This site on a bacterial adenine-specific DNA-methyltransferase poses a problem of mixed chemistry. Nonpolar side chains lie among charged groups and the exposed backbone of several loops, so a binder has to cover the greasy surface while offering partners to the polar atoms it shields from water.

Target sequence: MENFNEESQYSFDDPDSLDFVLGSNDIDIVYEIMLRQNDVPLSESLEVLTDIGNRTYLYASTYLICLETEITEQMVEKLASLEPLPIKFVFRDSAFKDNISLKDETFRKLRSLIERNSGESKVSYRVEFI

The starting design is an 81-residue, three-helix minibinder: SEERKEKLREYLYREAKEKLRKEAEKYKDELSREEFYEKVQDYYFLFNAYAMALAKKQGFSKKELSELRKMFQKIFLEALQ

Structure prediction before any mutation:
């Protein structure tokens, strides 16, 4: 595969770029999420989105991994305002502390904003909980 | 340059069409519809991450990256047909 060529397709063995951006515990969590979900794209570094939270990471403008232990409406609005909009979102199930009503309300809002910004199809993005 | 950005855009369009179609064909008649969708969608995420990384290195603006995402989305939906 031309632009997934085998020499450069994975950067899992480039710990300086990930260690520099992440704390050691979060870096393990991010790797596990990425390995379970997909083969990870190649050379793009993770970004820490400190305007949203210190444990909120964006990979290749595509994967949004939010390891925050609490999620607020303000954070959801900021996530939905990213450009380009991420298409794979991962959140902690524990961020809602068994408040099913808050969880449902949060994701209805996020879903509504994503669909307005990304087009009509639900199949073009995914939200997961860990 | 704008010329290099346009060449990359054309390249990514062709790559998206070929690779997403090929990925969808790979699972045709071998998986349940739900499994098929999830497999092709997993690849769509991977392709997007790779494509966005290349485009960012070429200096694509946030707006230009969003336009690429929309183009890839359309191609992905067509491949699921």
């Amino acid at each position: 595969m031309e632009n997934f060529n085998e020499e450069s397709q994975y950067s899992f063995d480039d710990p300086d770029s990930l260690d520099f951006v992440l704390g050691s515990n979060d870096i393990d969590i991010v790797y596990e999420i990425m390995l379970r979900q997909n083969d990870v794209p190649l050379s793009e570094s993770l970004e820490v989105l400190t305007d949203i939270g210190n444990r909120t990471y964006l990979y290749a403008s595509t994967y949004l991994i939010c390891l925050e232990t609490e999620i607020t409406e303000q954070m959801v609005e900021k996530l939905a305002s990213l450009e380009p909009l991420p298409i794979k979102f991962v959140f902690r199930d524990s961020a809602f502390k068994d408040n099913i009503s808050l969880k449902d309300e949060t994701f209805r809002k996020l879903r509504s904003l994503i669909e307005r910004n990304s087009g009509e199809s639900k199949v073009s993005y995914r939200v997961e909980f860990i | 340059s704008e010329e290099r950005k346009e060449k990359l855009r054309e390249y990514l369009y062709r790559e998206a069409k070929e690779k997403l179609r090929k990925e969808a064909e790979k699972y045709k008649d071998e998986l349940s519809r739900e499994e098929f969708y999830e497999k092709v969608q997993d690849y769509y995420f991977l392709f997007n991450a790779y494509a966005m990384a290349l485009a960012k290195k070429q200096g694509f603006s946030k707006k230009e990256l969003s336009e690429l995402r929309k183009m890839f989305q359309k191609i992905f939906l067509e491949a699921l047909q």

All structures and binding effects described here are computed, and none has been measured. Each step mutates the working design, meaning the best binder so far.

## Step 1: F45->Y, Y50->L, K62->L

On binder helix 2, F45 rests against target Y63, I87, K88, Y125 and R126, while Y50 has no stable contact. K62, on helix 3, touches target E83. Scored against the target, this variant shows a large predicted loss in affinity. No reliable binding arrangement emerges. The added hydroxyl at 45 may be hard to bury, though the other mutations could contribute.

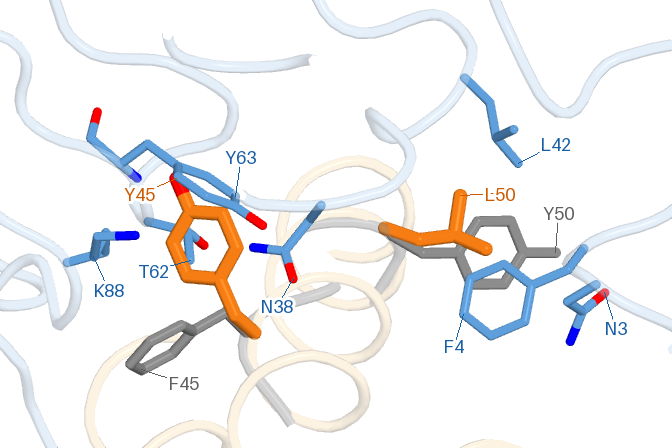
F45->Y and Y50->L overlaid on the earlier pose near target F4, Y63 and K88, with old side chains gray, new ones orange and target residues blue. The close-ups each come from a single predicted structure, whose polar contacts are dashed; some don't hold up in repeat predictions, and the text doesn't count them.

## Step 2: E30->L, N48->S

E30, on helix 1, makes no lasting contact, while N48, on helix 2, leans on target I87. Predicted binding falls relative to the working design. S48 only grazes target T62 and I87, and binder K56 loses its hydrogen bond to target S61. Serine is probably too short to fill the space.

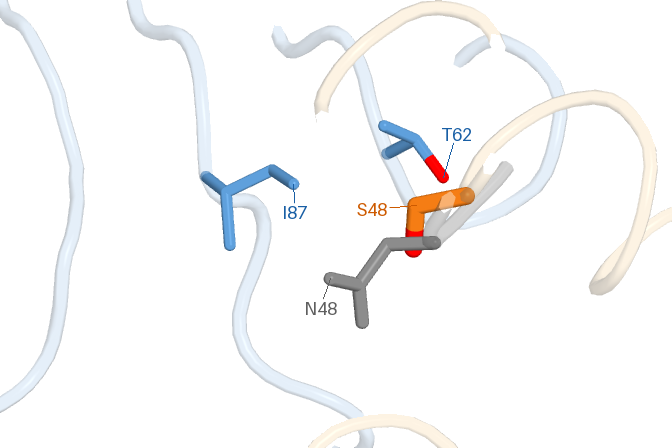
N48->S beside target T62 and I87.

## Step 3: E15->L, L46->W

E15, on helix 1, has no regular partner, and L46, on helix 2, just brushes target Y63. The pair is predicted to be a wash and is not kept. W46 reaches target D39 and V40, but the extra packing brings no evident benefit.

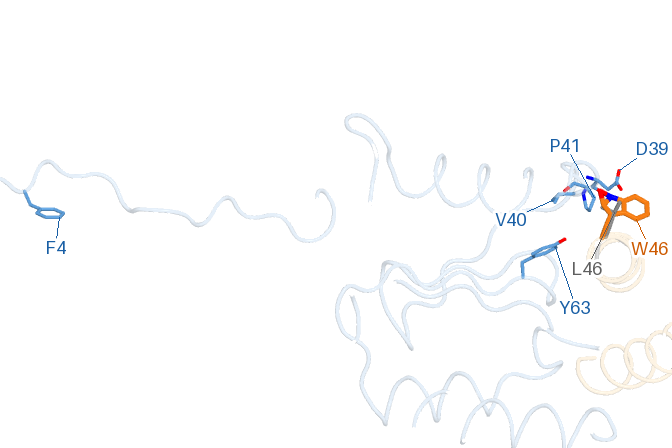
L46->W near target D39, V40 and Y63.

## Step 4: E15->Q, M52->L, K56->H

Besides the noncontacting E15, this changes two helix 2 residues. M52 skims target A60, S61 and T62, and K56 forms a salt bridge with target E47 and a hydrogen bond to S61. With the working design as the baseline, these mutations sharply lower predicted affinity. The binder cannot be placed with confidence. Histidine, shorter than lysine and mostly neutral, may fail to sustain the salt bridge.

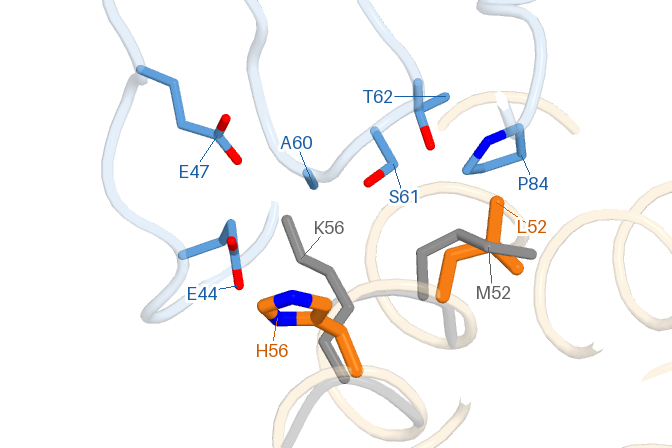
K56->H and M52->L overlaid on the earlier pose near target E44, E47, S61 and P84.

## Step 5: Y11->Q, K62->E, Q73->N

Y11, on helix 1, lacks a stable contact. On helix 3, K62 meets target E83 and Q73 meets target S124. With these mutations, the modelled complex seems far more loosely bound. Its geometry is uncertain. Repulsion between the new glutamate and target E83 is plausible, as is lost reach at 73.

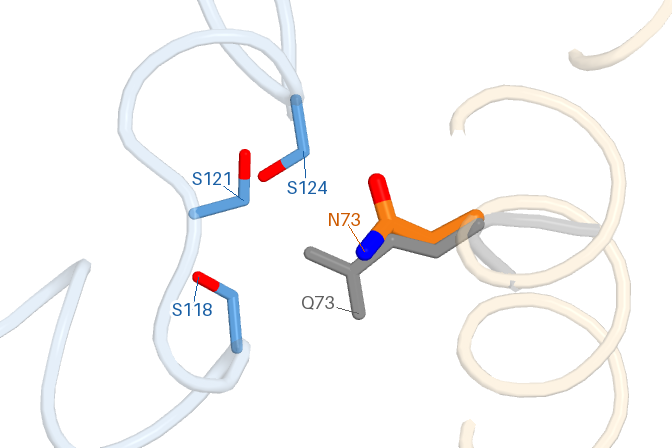
Q73->N overlaid on the earlier pose near target S118, S121 and S124.

## Step 6: Y37->W, Y50->H

On helix 2, Y37 lightly touches target S124, and Y50 has no consistent partner. This variant scores with essentially no change in predicted affinity and is set aside. W37 settles against target V123 and H50 against target V40 and P41, while binder E38 loses a backbone hydrogen bond to target R126. The gains and the loss may cancel.

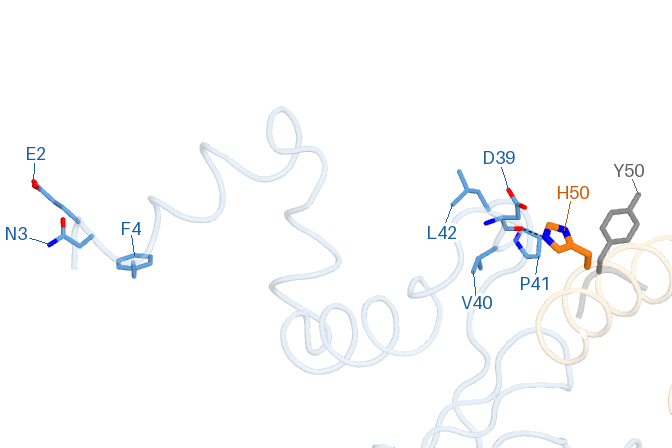
Y50->H near target F4, V40 and P41.

## Step 7: E15->S, F45->W

E15 lies outside the interface, whereas F45 sits amid target Y63, I87, K88, Y125 and R126. Computed binding shows a heavy loss relative to the working design. No dependable pose results. The likelier cause is tryptophan's bulk in an already closely packed position.

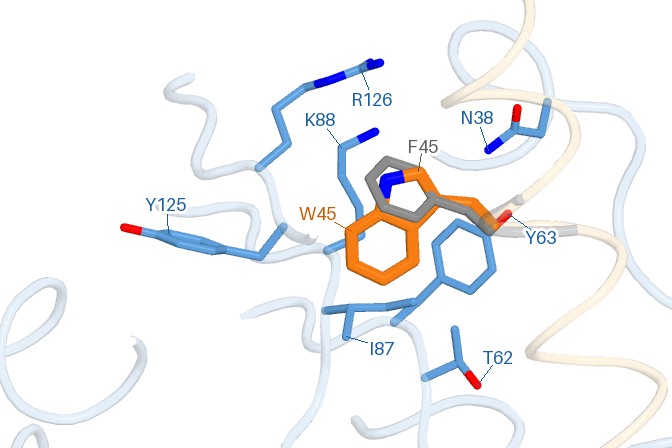
F45->W overlaid on the earlier pose among target Y63, I87, K88 and R126.

## Step 8: E15->N, F45->Q, A49->M

The same two positions change together with A49, whose methyl group on helix 2 fits against target T62 and Y63. The combination is expected to be a major setback. There is no trustworthy structure to inspect, but glutamine puts a polar amide where a nonpolar ring packed, and methionine may overfill alanine's space.

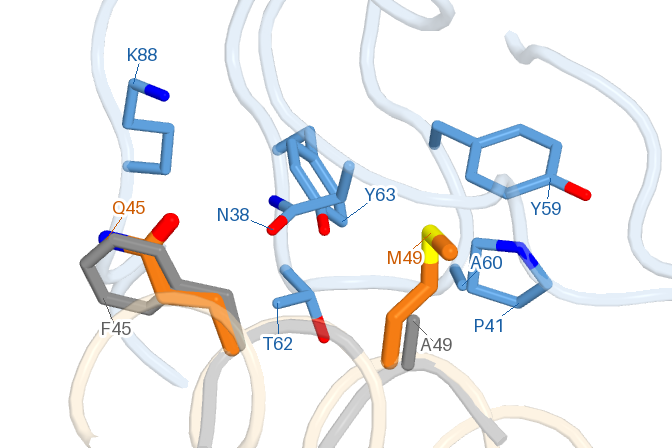
F45->Q and A49->M overlaid on the earlier pose near target P41, T62, Y63 and K88.

## Step 9: F47->V, A49->E

F47, on helix 2, does not steadily engage the target, while A49 lies close against target T62 and Y63. These mutations take predicted affinity far below that of the working design. The binder's placement becomes doubtful. Glutamate probably forces both bulk and charge into a tight spot, and valine may also weaken the helix.

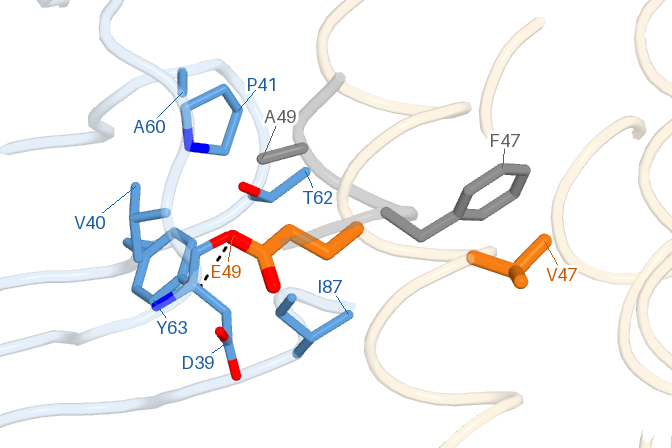
A49->E and F47->V with target P41, T62, Y63 and I87.

## Step 10: A49->Y, R69->L

A49 again gives up its methyl contact with target T62 and Y63. R69, on helix 3, hydrogen bonds to target T62 and the backbone of S61 and L85, and lies along target I87. The computed complex seems much looser, with no well-defined arrangement. Either mutation could be responsible: tyrosine is much larger than alanine, and leucine's side chain cannot donate hydrogen bonds.

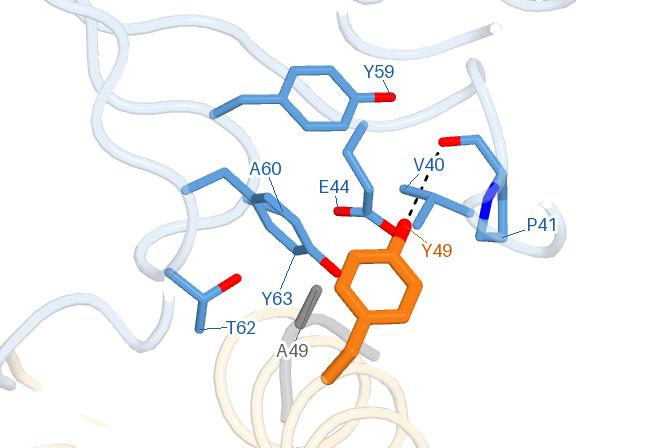
A49->Y near target P41, T62 and Y63.

## Step 11: Q41->V, D42->S, Y50->T

On helix 2, Q41 hydrogen bonds to target R126 and the backbone of Y125, and D42 forms a salt bridge with that same arginine. Y50 has no fixed partner. Against the target, this variant shows a steep predicted drop in affinity. It finds no convincing pose, perhaps because target R126 is deprived of both the amide and the carboxylate.

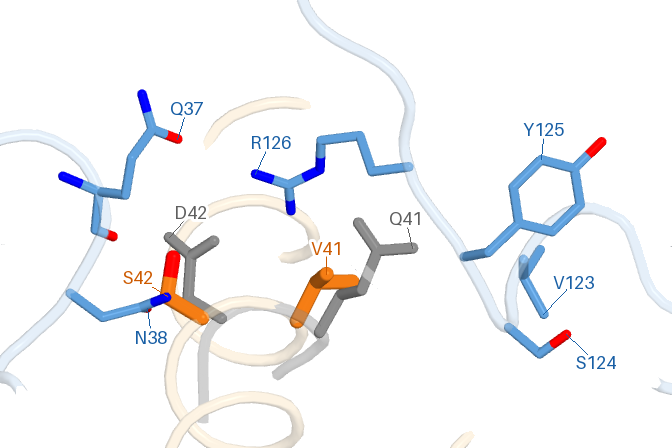
Q41->V and D42->S overlaid on the earlier pose near target S124, Y125 and R126.

## Step 12: Q41->V, Y50->Q

Here binder D42 stays, while Q41, the partner of target Y125 and R126, changes along with the unengaged Y50. Predicted binding again falls far short of the working design, and the pose is unresolved. Keeping the aspartate is not enough. Valine's lack of side-chain hydrogen bonds is the natural suspect, although an effect from position 50 cannot be excluded.

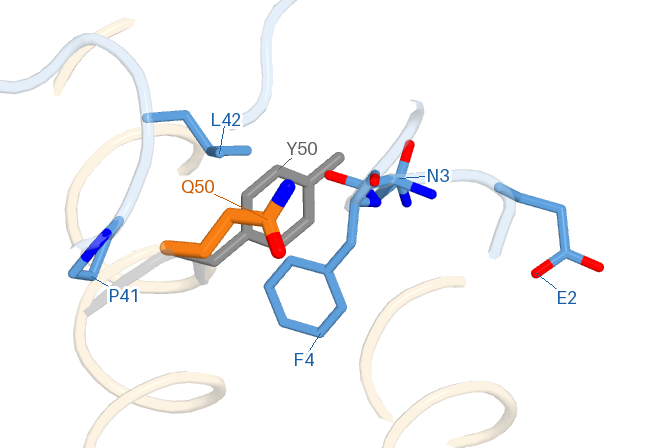
Y50->Q overlaid on the earlier pose near target F4, P41 and L42.

## Step 13: E38->D, F45->I, L46->S

Along helix 2, E38 makes a backbone hydrogen bond to target R126, F45 occupies the patch around target I87, and L46 grazes target Y63. This set is predicted to be an improvement and becomes the working design.

D38 keeps the backbone bond. I45 retains target Y63, I87 and K88 but no longer reaches Y125 or R126. S46 gains a hydrogen bond to the backbone of target N38, while binder K56 loses its bond to target S61. Smaller side chains may let the helix seat better while 45 stays nonpolar, but no single mutation can take the credit.

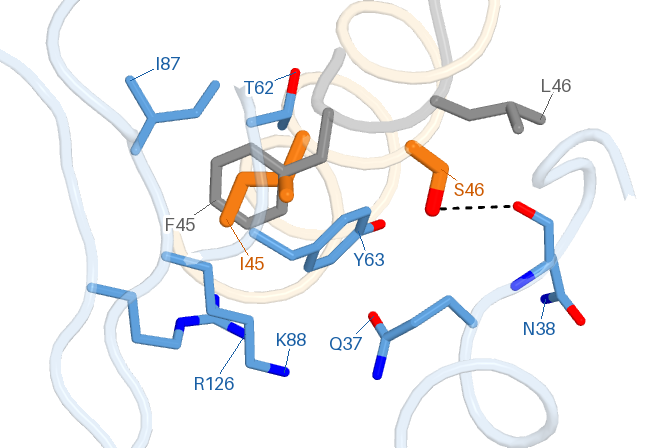
F45->I and L46->S with target N38, Y63, I87 and K88.

## Step 14: D38->Y, S46->L, K57->Y

D38 and S46 hydrogen bond to target R126 and N38 respectively, and K57, farther along helix 2, scarcely reaches target S43. From the new baseline, these mutations greatly lower predicted affinity. Y38 keeps the backbone bond and Y57 lies against target P41 and E44, but L46 trades its hydrogen bond for a faint touch on target Y63, and binder S66 leaves target P84. The added bulk may shift the binder on the site.

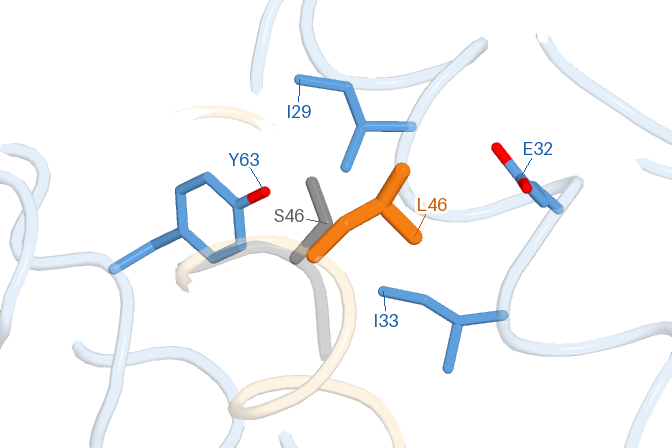
S46->L, with the old binder overlaid on the new pose, near target I29, E32, I33 and Y63.

## Step 15: Y44->L, L54->E

On helix 2, Y44 covers target I87, and L54 has no lasting contact. With these mutations, the modelled complex seems more tightly bound, and both are carried forward.

L44 still covers target I87, and E54 remains unengaged. Binder N48 and the backbone of A49 gain hydrogen bonds to target T62, and A49 also meets target P41. Meanwhile, binder S46 loses its bond to target N38, and R69 its bonds to target S61 and T62. Leucine may let the middle of helix 2 sit closer, though an indirect contribution from E54 is possible.

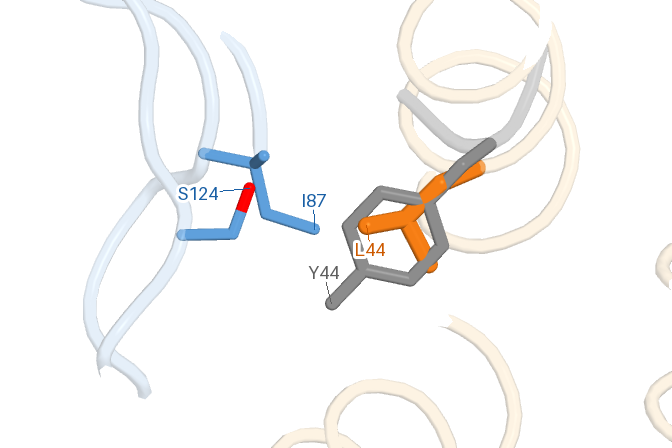
Y44->L with target I87 and S124.

## Step 16: K62->D, Q73->N

On helix 3, K62 touches target E83, and Q73 now rests on target V123 and S124, bonding to the latter's backbone. This variant scores a predicted loss in affinity.

D62 contacts target E83 and P84, and N73 hydrogen bonds to target K122 and S124. Binder R69 regains its bonds to target S61 and T62, but Y37 and Q41 lose theirs to target S124, and L44 leaves target I87. Helix 3 may gain at the expense of helix 2, and aspartate beside target E83 probably adds repulsion.

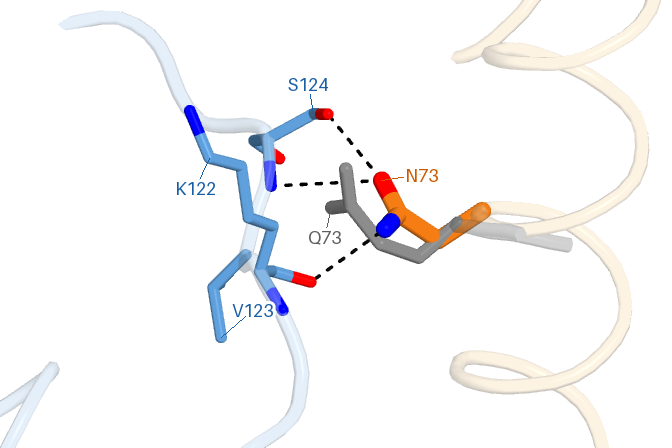
Q73->N beside target K122, V123 and S124.

## Step 17: D42->W, I45->E

D42 pairs with target R126, and I45 nestles against target Y63, I87 and K88. Computed binding shows a large loss relative to the working design. W42 touches target N38, while E45 keeps target I87, leaves Y63 and forms salt bridges with K88 and R126. Binder D38 and K56 also gain salt bridges, but Q41 loses its bond to target R126. The new ion pairs probably cannot repay the cost of burying a carboxylate and removing D42's bridge.

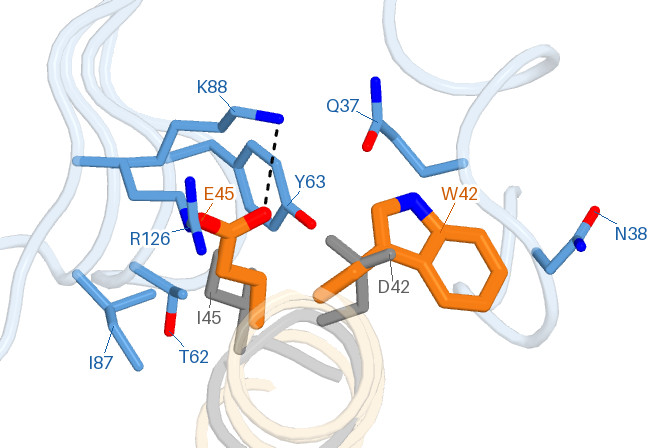
I45->E and D42->W with target N38, I87, K88 and R126.

## Step 18: K62->R, K63->L

On helix 3, K62 rests on target E83, which K63 hardly reaches. The prediction is a wash, so the working design stands. R62 preserves both the contact and the positive charge, which likely explains the tolerance. L63 has no steady partner, and binder R69 adds contact with target P84.

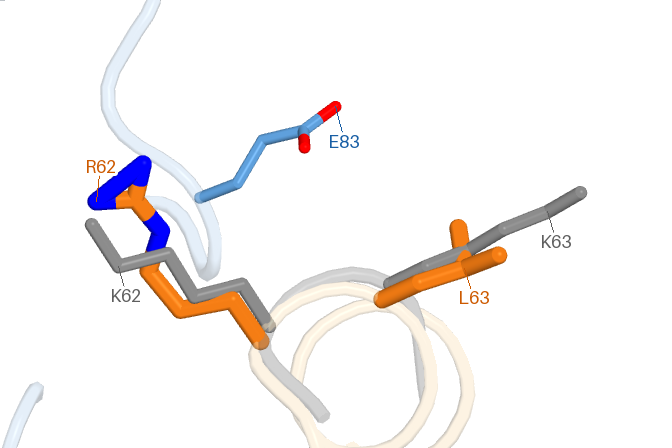
K62->R and K63->L beside target E83.

## Step 19: L44->Y, I45->W

L44 and I45 share target I87, and I45 also touches target Y63 and K88. Compared with the working design, these mutations lower predicted affinity severely. Y44 only skims target I87, and W45 keeps I87 and K88 but exchanges Y63 for R126. Although binder K56 and R69 gain polar contacts, Y37 and Q41 lose their bonds to target S124, and D38 its bond to target R126. The larger rings probably lever this end of helix 2 away.

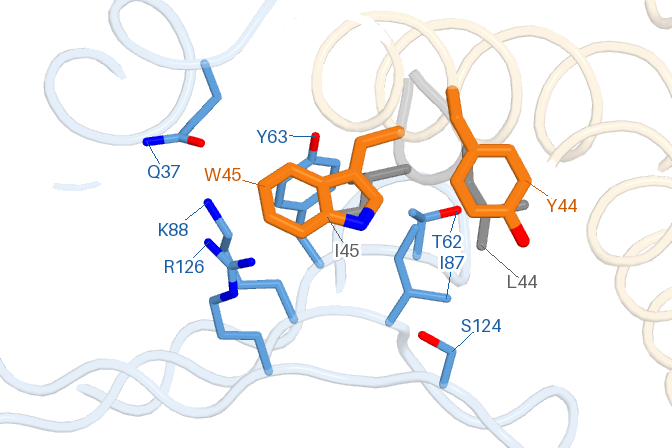
I45->W and L44->Y with target Y63, I87, K88 and R126.

## The design and the site

The best design comes from step 15 and is predicted to bind far better than the start, with a confidently modelled interface. It carries E38->D, Y44->L, F45->I, L46->S and L54->E.

Final sequence: SEERKEKLREYLYREAKEKLRKEAEKYKDELSREEFYDKVQDYLISFNAYAMAEAKKQGFSKKELSELRKMFQKIFLEALQ

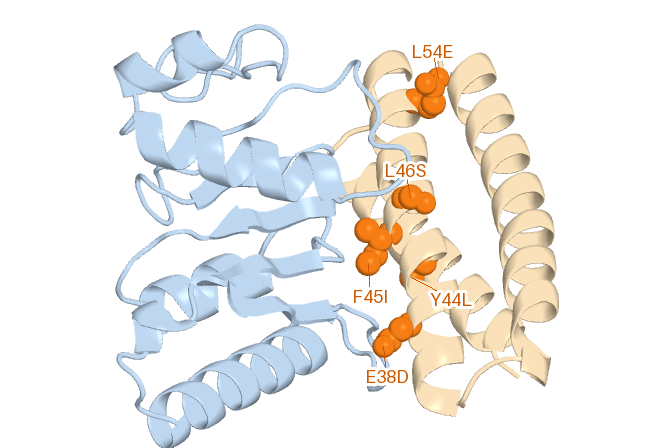
The whole final complex, with the target pale blue, the binder pale orange and side chains that differ from the start as orange spheres.

Because every step combines mutations, preferences at single positions are inferences. The predictions favor a compact nonpolar center on helix 2: leucine at 44 and isoleucine at 45 over target I87, and alanine at 49 against target P41, T62 and Y63. They also favor polar side chains around it: asparagine at 48 for target T62, glutamine at 41 and aspartate at 42 for target R126, and lysine at 56 for target E44.

On helix 3, they favor keeping arginine at 69 and glutamine at 73 to reach the target's loop backbone, with lysine or arginine at 62 beside target E83. They argue against tyrosine, tryptophan, glutamine or glutamate at 45, large side chains at 49, valine at 41 and acids at 62. Extra aromatic contact at the rim brings no predicted gain, so a close fit at the center appears to matter more than added surface.